Fitting a nanobody to an aromatic patch on a Flavobacteriales putative endonuclease

This site poses a mixed chemical problem. Tyrosines, a tryptophan and a leucine offer greasy surface, but they sit among charged side chains and backbone groups that need water or a hydrogen-bond partner. A binder has to cover the first kind without stranding the second. All structures and binding outcomes here are computed predictions, not assay measurements.

Target sequence: MIEFSEGIYTFYVYILTNKRKTVLYTGITNNLHKRLFQHSTKQNENSFTAKYNVEFLIYYEKFGWIHKAIERENEIKNFSRSKKLKLIRCTNPNLDFWNYLFEM

Starting nanobody: QVQLVESGGGLVRPGGSLRLSCAASGSISSMLATGWYRQAPGKQRELVARIVRDGRLYYADSVKGRFTISRDNAKNAVYLQMNSLKPEDTAVYYCNALADGDPPKNYWGQGTQVTVSS

Predicted starting complex, target first:
């Protein structure tokens, strides 16, 4: 039996911010679409967290192996805020929200 | 390496129209998104309109119903039709393309001036 690999699990290390871009959150997932939806639904209209919701995607890196993604997530989590912003702004200088790339 | 060149800016009276064009040296059909930003003096650059690779469209609230973004993959170009122009639309308009990558990368044109004045 010939086995063909048609896909590779993709792991994402990602950085979120709030609307005012004052908070940075680093995470890891194998399904960024679902994860971004989960972050957005924690924003019920009456919750305290609506003011500080960290749901807007401004950066991601893709990995084929989970242990590499975990290593990178840990590395980025240890960055200072200024180092995280330097990393992000190399490719996303306006800190544009990229959630639309993962909708649907 | 993608180069973007805008054209079609100019001076126009309130209520008038302009059509901006953006010519790309690379394939725009392969970009994650293409669009237009603008920057008025003393303000931050803001997104005006975007086309996602899958065809979804975005418009800033301030331009909805007045501006229309389109693309022509065969001519490798993106357009912004600007109708019912207002003085607050005065800005330098920039073409933008977001290339797929790890991480994705933005490319910018040099900008074209749009001035809406009596």
């Amino acid at each position: 039996m010939i086995e063909f690999s048609e896909g590779i699990y993709t792991f994402y290390v990602y950085i979120l911010t709030n609307k005012r871009k004052t908070v940075l959150y680093t995470g890891i997932t194998n399904n960024l679409h679902k994860r971004l939806f989960q972050h957005s639904t924690k924003q019920n209209e009456n919750s305290f967290t609506a003011k500080y919701n960290v749901e807007f995607l401004i950066y991601y890196e893709k990995f084929g192996w989970i242990h590499k993604a975990i290593e990178r997530e840990n590395e980025i989590k240890n960055f200072s805020r200024s180092k995280k912003l330097k990393l992000i702004r190399c490719t996303n200088p306006n800190l544009d929200f990229w959630n639309y790339l993962f909708e649907m | 390496q993608v180069q973007l060149v805008e054209s079609g800016g100019g001076l126009v009276r309130p209520g008038g129209s302009l059509r901006l064009s953006c010519a790309a040296s690379g394939s725009i059909s392969s970009m994650l998104a293409t669009g237009w930003y603008r920057q008025a003096p003393g303000k931050q650059r803001e997104l005006v309109a975007r086309i996602v690779r899958d065809g979804r469209l975005y418009y800033a609230d301030s331009v909805k119903g007045r501006f229309t973004i389109s693309r022509d993959n065969a001519k490798n170009a993106v357009y912004l039709q600007m109708n019912s122009l207002k003085p607050e639309d005065t800005a330098v308009y920039y073409c933008n393309a977001l290339a797929d990558g790890d991480p994705p990368k933005n490319y910018w044109g040099q900008g074209t001036q749009v001035t809406v004045s009596s």

Numbering runs sequentially along each chain, not by an antibody scheme. Mutations are always in the binder, and each mutant is compared with the baseline, the best design so far.

A33S in CDR1 with R50Q in CDR2 is worth a look, because it is predicted to impair binding. Both original residues lie against target Y100, and the arginine also hydrogen-bonds to it. The mutant has no reliable pose, perhaps because a polar serine and a shorter glutamine cover that ring less well. The starting design remains the baseline.

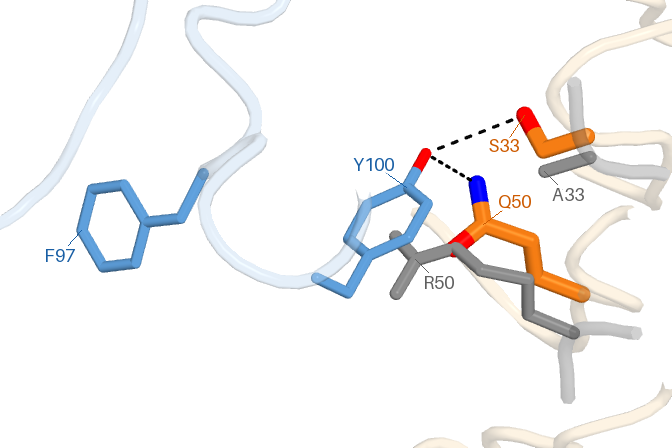
A33S and R50Q near target F97 and Y100, with old side chains gray, new ones orange and target residues blue. The close-ups each come from a single predicted structure, whose polar contacts are dashed; some don't hold up in repeat predictions, and the text doesn't count them.

As far as predicted binding goes, P104I with K105R, both in CDR3, is strongly detrimental. The proline rests on target Y60 and W98, while the lysine only grazes target T91. No convincing complex forms in the model. Isoleucine keeps the greasy character but lacks proline's ring, which may help shape the loop.

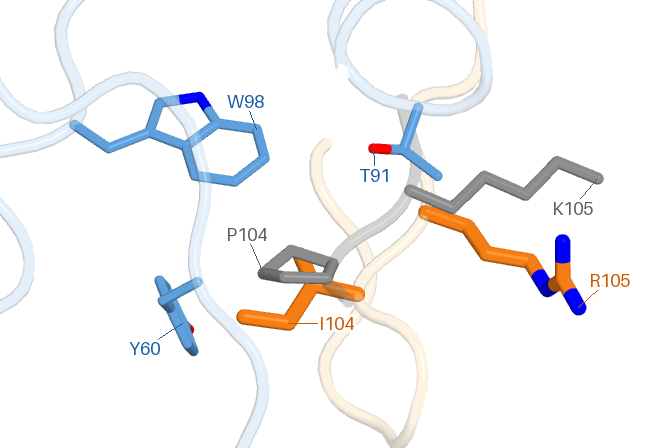
P104I and K105R with target Y60, T91 and W98.

Should R50Q be combined with L98Q in CDR3, recognition is expected to deteriorate sharply. Binder L98 sits against target W98 and L101, a hydrophobic spot where an amide would probably be poorly satisfied. The arginine's grip on target Y100 is disturbed too, and the model cannot place the mutant with confidence.

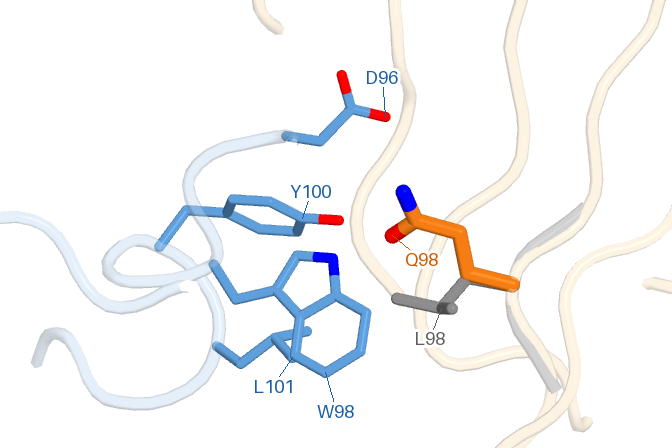
L98Q with target D96, W98, Y100 and L101.

V52I in CDR2 with N106G in CDR3 is predicted to improve binding. Isoleucine keeps valine's contact with target Y100 and offers a little more hydrocarbon. The asparagine's hydrogen bond to the backbone of target T91 gives way to a backbone-to-backbone bond from glycine, and binder K105 settles against T91. Framework Y37 loses its hydrogen bond and packing with target D96, apparently an affordable loss. Either mutation could be responsible, and both enter the baseline.

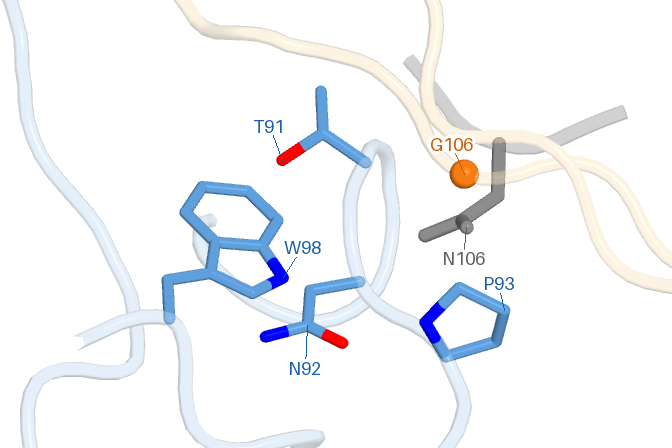
N106G with target T91, N92, P93 and W98.

For predicted binding, L32M in CDR1 with R50K is highly detrimental. Methionine still touches target L101 and lysine still touches target Y100, so the swaps look conservative. Elsewhere, though, binder L98 leaves target L101, and binder K105 and G106 let go of T91. Framework contacts appear with target D96 and P93, suggesting a small shift at CDR3's expense.

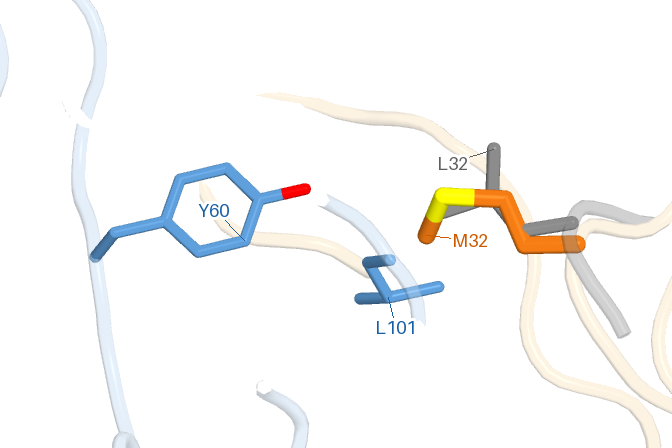
L32M with target Y60 and L101.

Make L98F and P104Y in CDR3, and recognition is expected to deteriorate badly. The original leucine and proline share target W98, with target L101 and Y60 on either side. No dependable pose emerges, possibly because adding both aromatic rings crowds that surface.

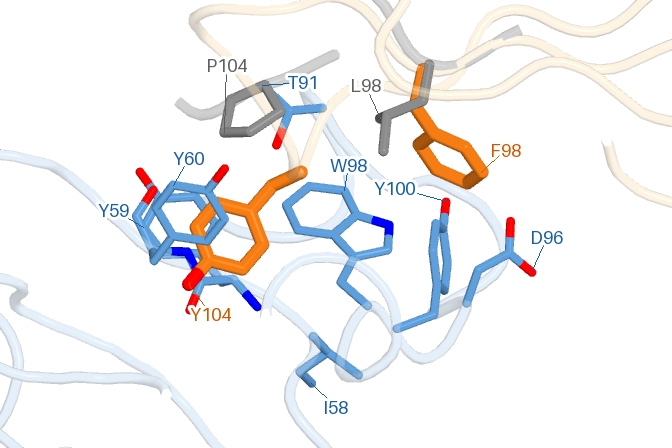
L98F and P104Y with target residues including Y59, Y60, W98 and Y100.

R50H with G106P impairs binding in the model. Histidine keeps the packing on target Y100 and adds a hydrogen bond that the arginine no longer makes in this baseline. Proline touches target T91 but has no backbone NH, and glycine's backbone bond disappears. Binder K105 also leaves T91, and framework W108 leaves target N94. These losses may outweigh the new contacts.

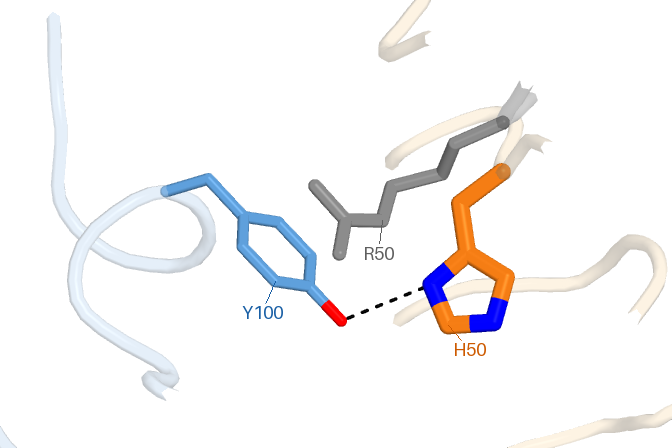
R50H beside target Y100.

R56L in CDR2 with D100I in CDR3 is, by prediction, very damaging to binding. The arginine hydrogen-bonds to the backbone of target Y100 and lies on target M104, while the aspartate only brushes target K62. Neither hydrophobic side chain can supply polar interactions, which may be why no trustworthy pose is found.

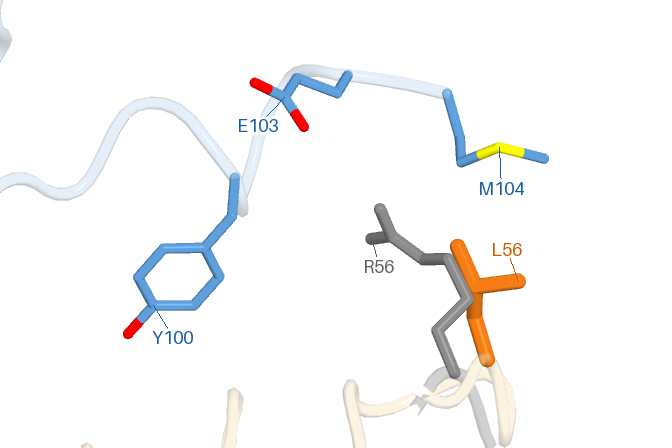
R56L with target Y100, E103 and M104.

Should R50G and D100F be made, predicted recognition falls steeply. Glycine removes the side chain lying on target Y100, and phenylalanine puts a bulky ring in place of an acid near target K62. Either could hurt, and the model leaves the binder's position unresolved.

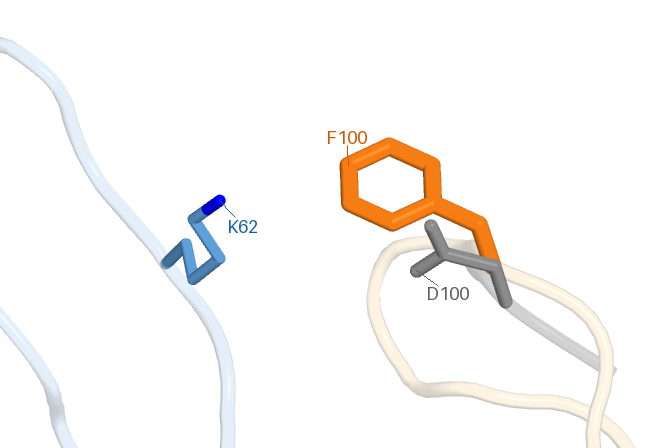
D100F beside target K62.

P104I with K105R, now on the baseline carrying I52 and G106, is again predicted to impair binding severely. This time there is a pose. Isoleucine keeps the contacts with target Y60 and W98, and arginine stays on T91 while hydrogen-bonding to the backbone of target C90. Binder D102 loses target E61 and binder W108 loses target N94, but these contacts hardly explain so large a drop.

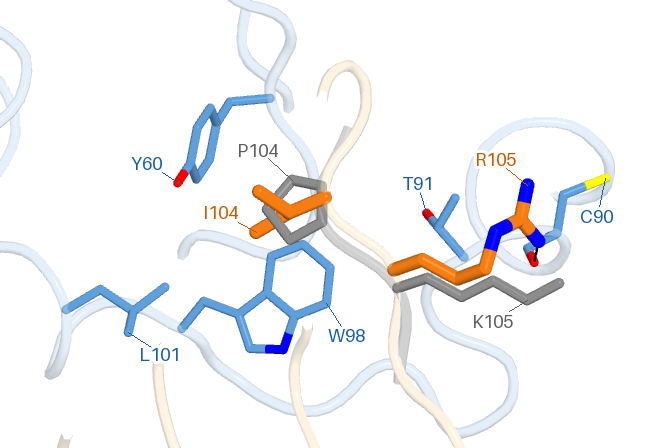
P104I and K105R with target Y60, C90, T91, W98 and L101.

As far as modelled binding goes, Y58F in CDR2 with G101S in CDR3 is beneficial. Neither binder residue 58 touches the target steadily, and the glycine's faint contact with target K62 is gone with serine. The contacts do not explain the gain, though serine might restrain the loop. Both mutations are carried forward.

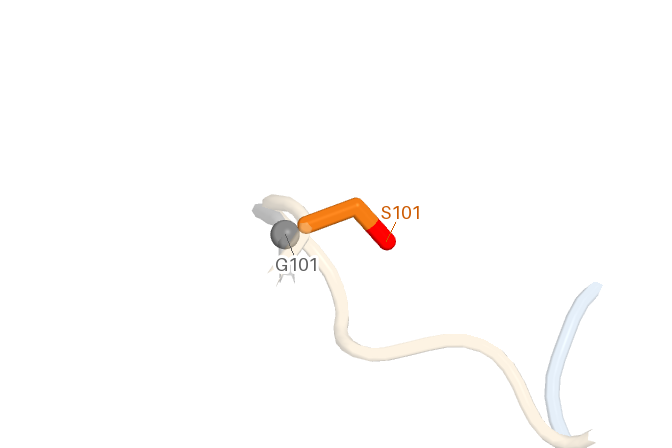
G101S, with no target residue close enough to be drawn.

With R56Y and P104I, recognition is expected to deteriorate greatly. The mutations replace the arginine bonded to the backbone of target Y100 and the proline on target Y60 and W98. With both CDR2 and CDR3 disturbed, the model finds no secure placement.

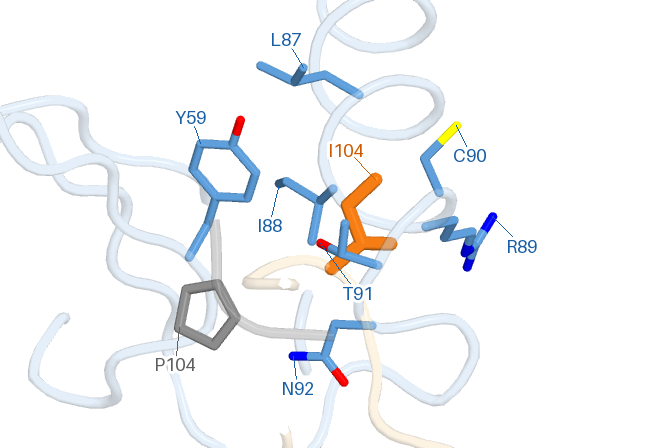
P104I with target Y59 and the stretch from L87 to N92.

T34L in CDR1 with D102S in CDR3 deserves a look, because it is predicted to improve binding. Binder position 34 makes no steady contact before or after. Serine keeps the aspartate's packing on target K62 and its bond to that backbone, but no longer touches target E61. Binder P103 now meets E61, and binder D100 forms a salt bridge with K62. Removing an acid beside a glutamate plausibly relieves repulsion, though T34L may contribute. Both join the baseline.

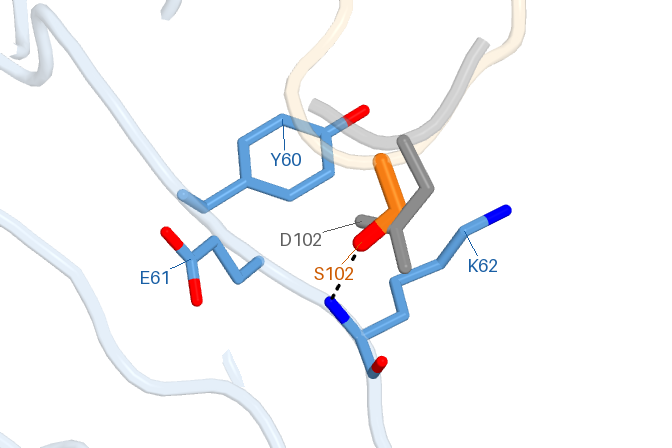
D102S with target Y60, E61 and K62.

For computed binding, A33D with K105H is strongly detrimental. Aspartate puts a charge where alanine meets the ring of target Y100. The lysine by now lies along target T91 and bonds to the C90 backbone, a reach that histidine probably lacks. No reliable pose results.

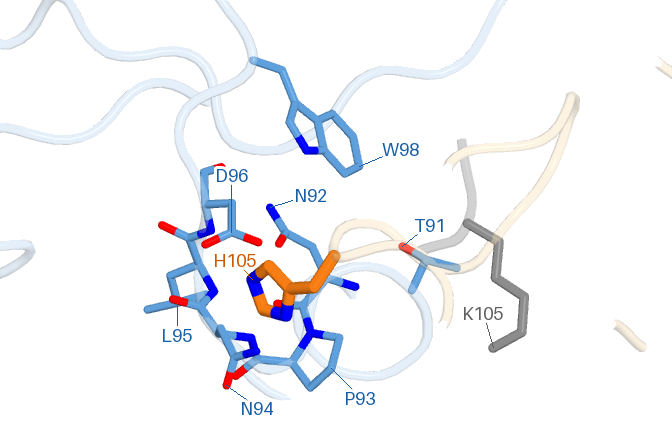
K105H with target residues T91 to D96 and W98.

Should R50G be paired with P104L, recognition is expected to deteriorate. Glycine hardly reaches target Y100, although framework L47 moves onto it. Leucine preserves proline's contacts with target Y60, W98 and T91 and adds a backbone bond to Y60. That a pose survives shows the model can do without either original residue, but the extra contacts do not make up for them.

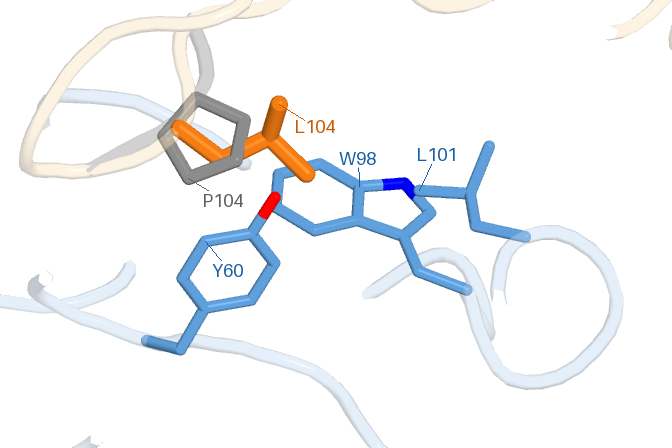
P104L with target Y60, W98 and L101.

R50K with L98F is predicted to impair binding. Lysine trades packing on target Y100 for a hydrogen bond, and phenylalanine keeps leucine's contacts with target W98 and L101. Binder A33 loses Y100, and binder K105 and G106 come away from T91. New contacts with target M104 and K62 seem not to compensate.

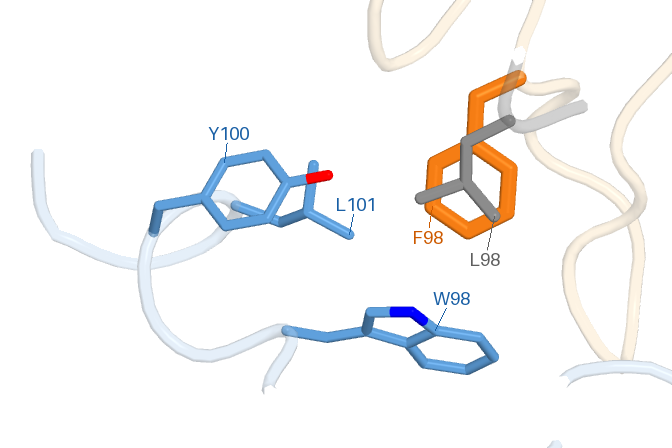
L98F with target W98, Y100 and L101.

In the model, P103K with G106D, both in CDR3, is very bad for binding. The proline nestles against target Y59, E61 and T91, and the glycine pairs with T91's backbone. Charged side chains may fit poorly at such close quarters, and the mutant has no credible pose.

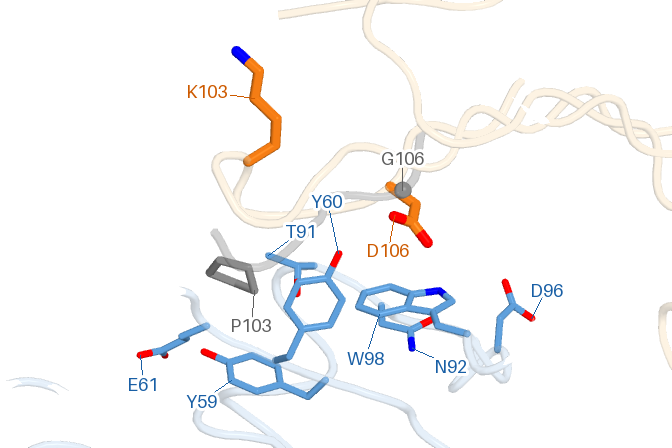
P103K and G106D with target residues including Y59, E61, T91 and W98.

Should D100T and G106T be made, predicted recognition worsens. Threonine at binder position 100 gives up the salt bridge to target K62, and binder S102 stops packing there. The other threonine keeps the backbone bond to target T91 and adds one from its side chain, but binder K105 loses its packing on T91. The lost charge pair is a plausible cause, though not isolated.

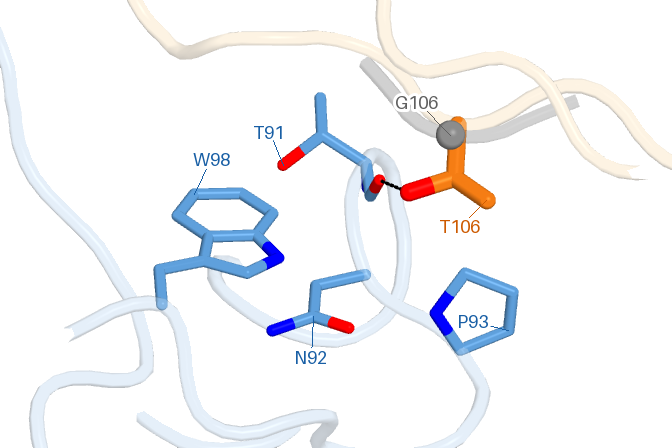
G106T with target T91, N92, P93 and W98.

R50I with P103K is predicted to impair binding severely. The binder adopts a different pose, with the isoleucine on target I66 instead of Y100. The lysine holds none of proline's contacts with target Y59, E61 and T91, which suggests these positions help set the orientation.

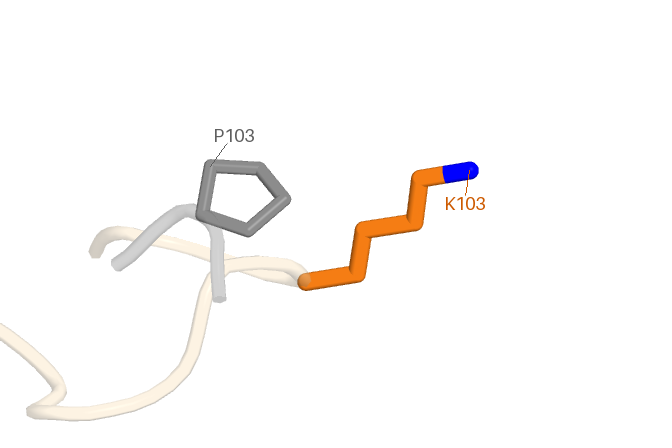
P103K, with the old binder laid onto the new pose and no target residue close enough to be drawn.

The best design overall carries T34L, V52I, Y58F, G101S, D102S and N106G, and its predicted binding is far better than the start's, with a confidently modelled interface.

Final sequence: QVQLVESGGGLVRPGGSLRLSCAASGSISSMLALGWYRQAPGKQRELVARIIRDGRLFYADSVKGRFTISRDNAKNAVYLQMNSLKPEDTAVYYCNALADSSPPKGYWGQGTQVTVSS

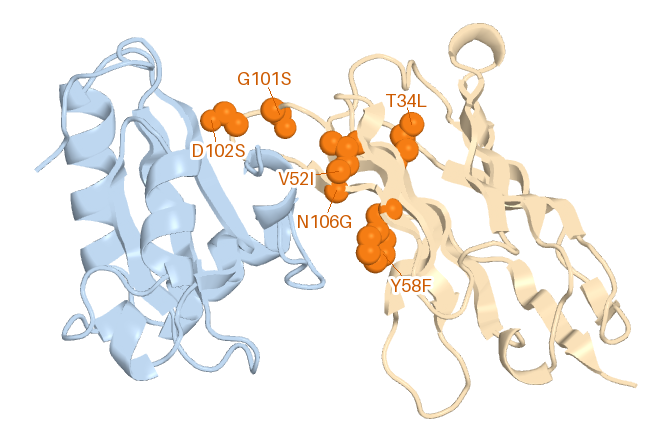
The final complex, with the target pale blue, the binder pale orange and the mutated side chains as orange spheres.

So what does this target want? The predictions favor covering target Y100 with small A33, long R50 and aliphatic I52, while binder R56 reaches its backbone and target E103. They favor leucines at binder positions 32 and 98 against target L101, the latter also on W98. In CDR3 they favor prolines at 103 and 104 against target Y59, Y60 and W98, then lysine and glycine along the backbone of target C90 and T91. Near target K62, the preferred arrangement is an acid at binder position 100 and a neutral serine at 102.

Avoid replacing binder R50 or either proline, since every mutant that does so fares worse. Also avoid polar or charged groups at binder positions 33 and 98, aromatic bulk at 98, and loss of the charges at 56 and 100. All mutations come in pairs, so these single-position preferences are inferences, and an extra hydrogen bond is no guarantee of better predicted binding.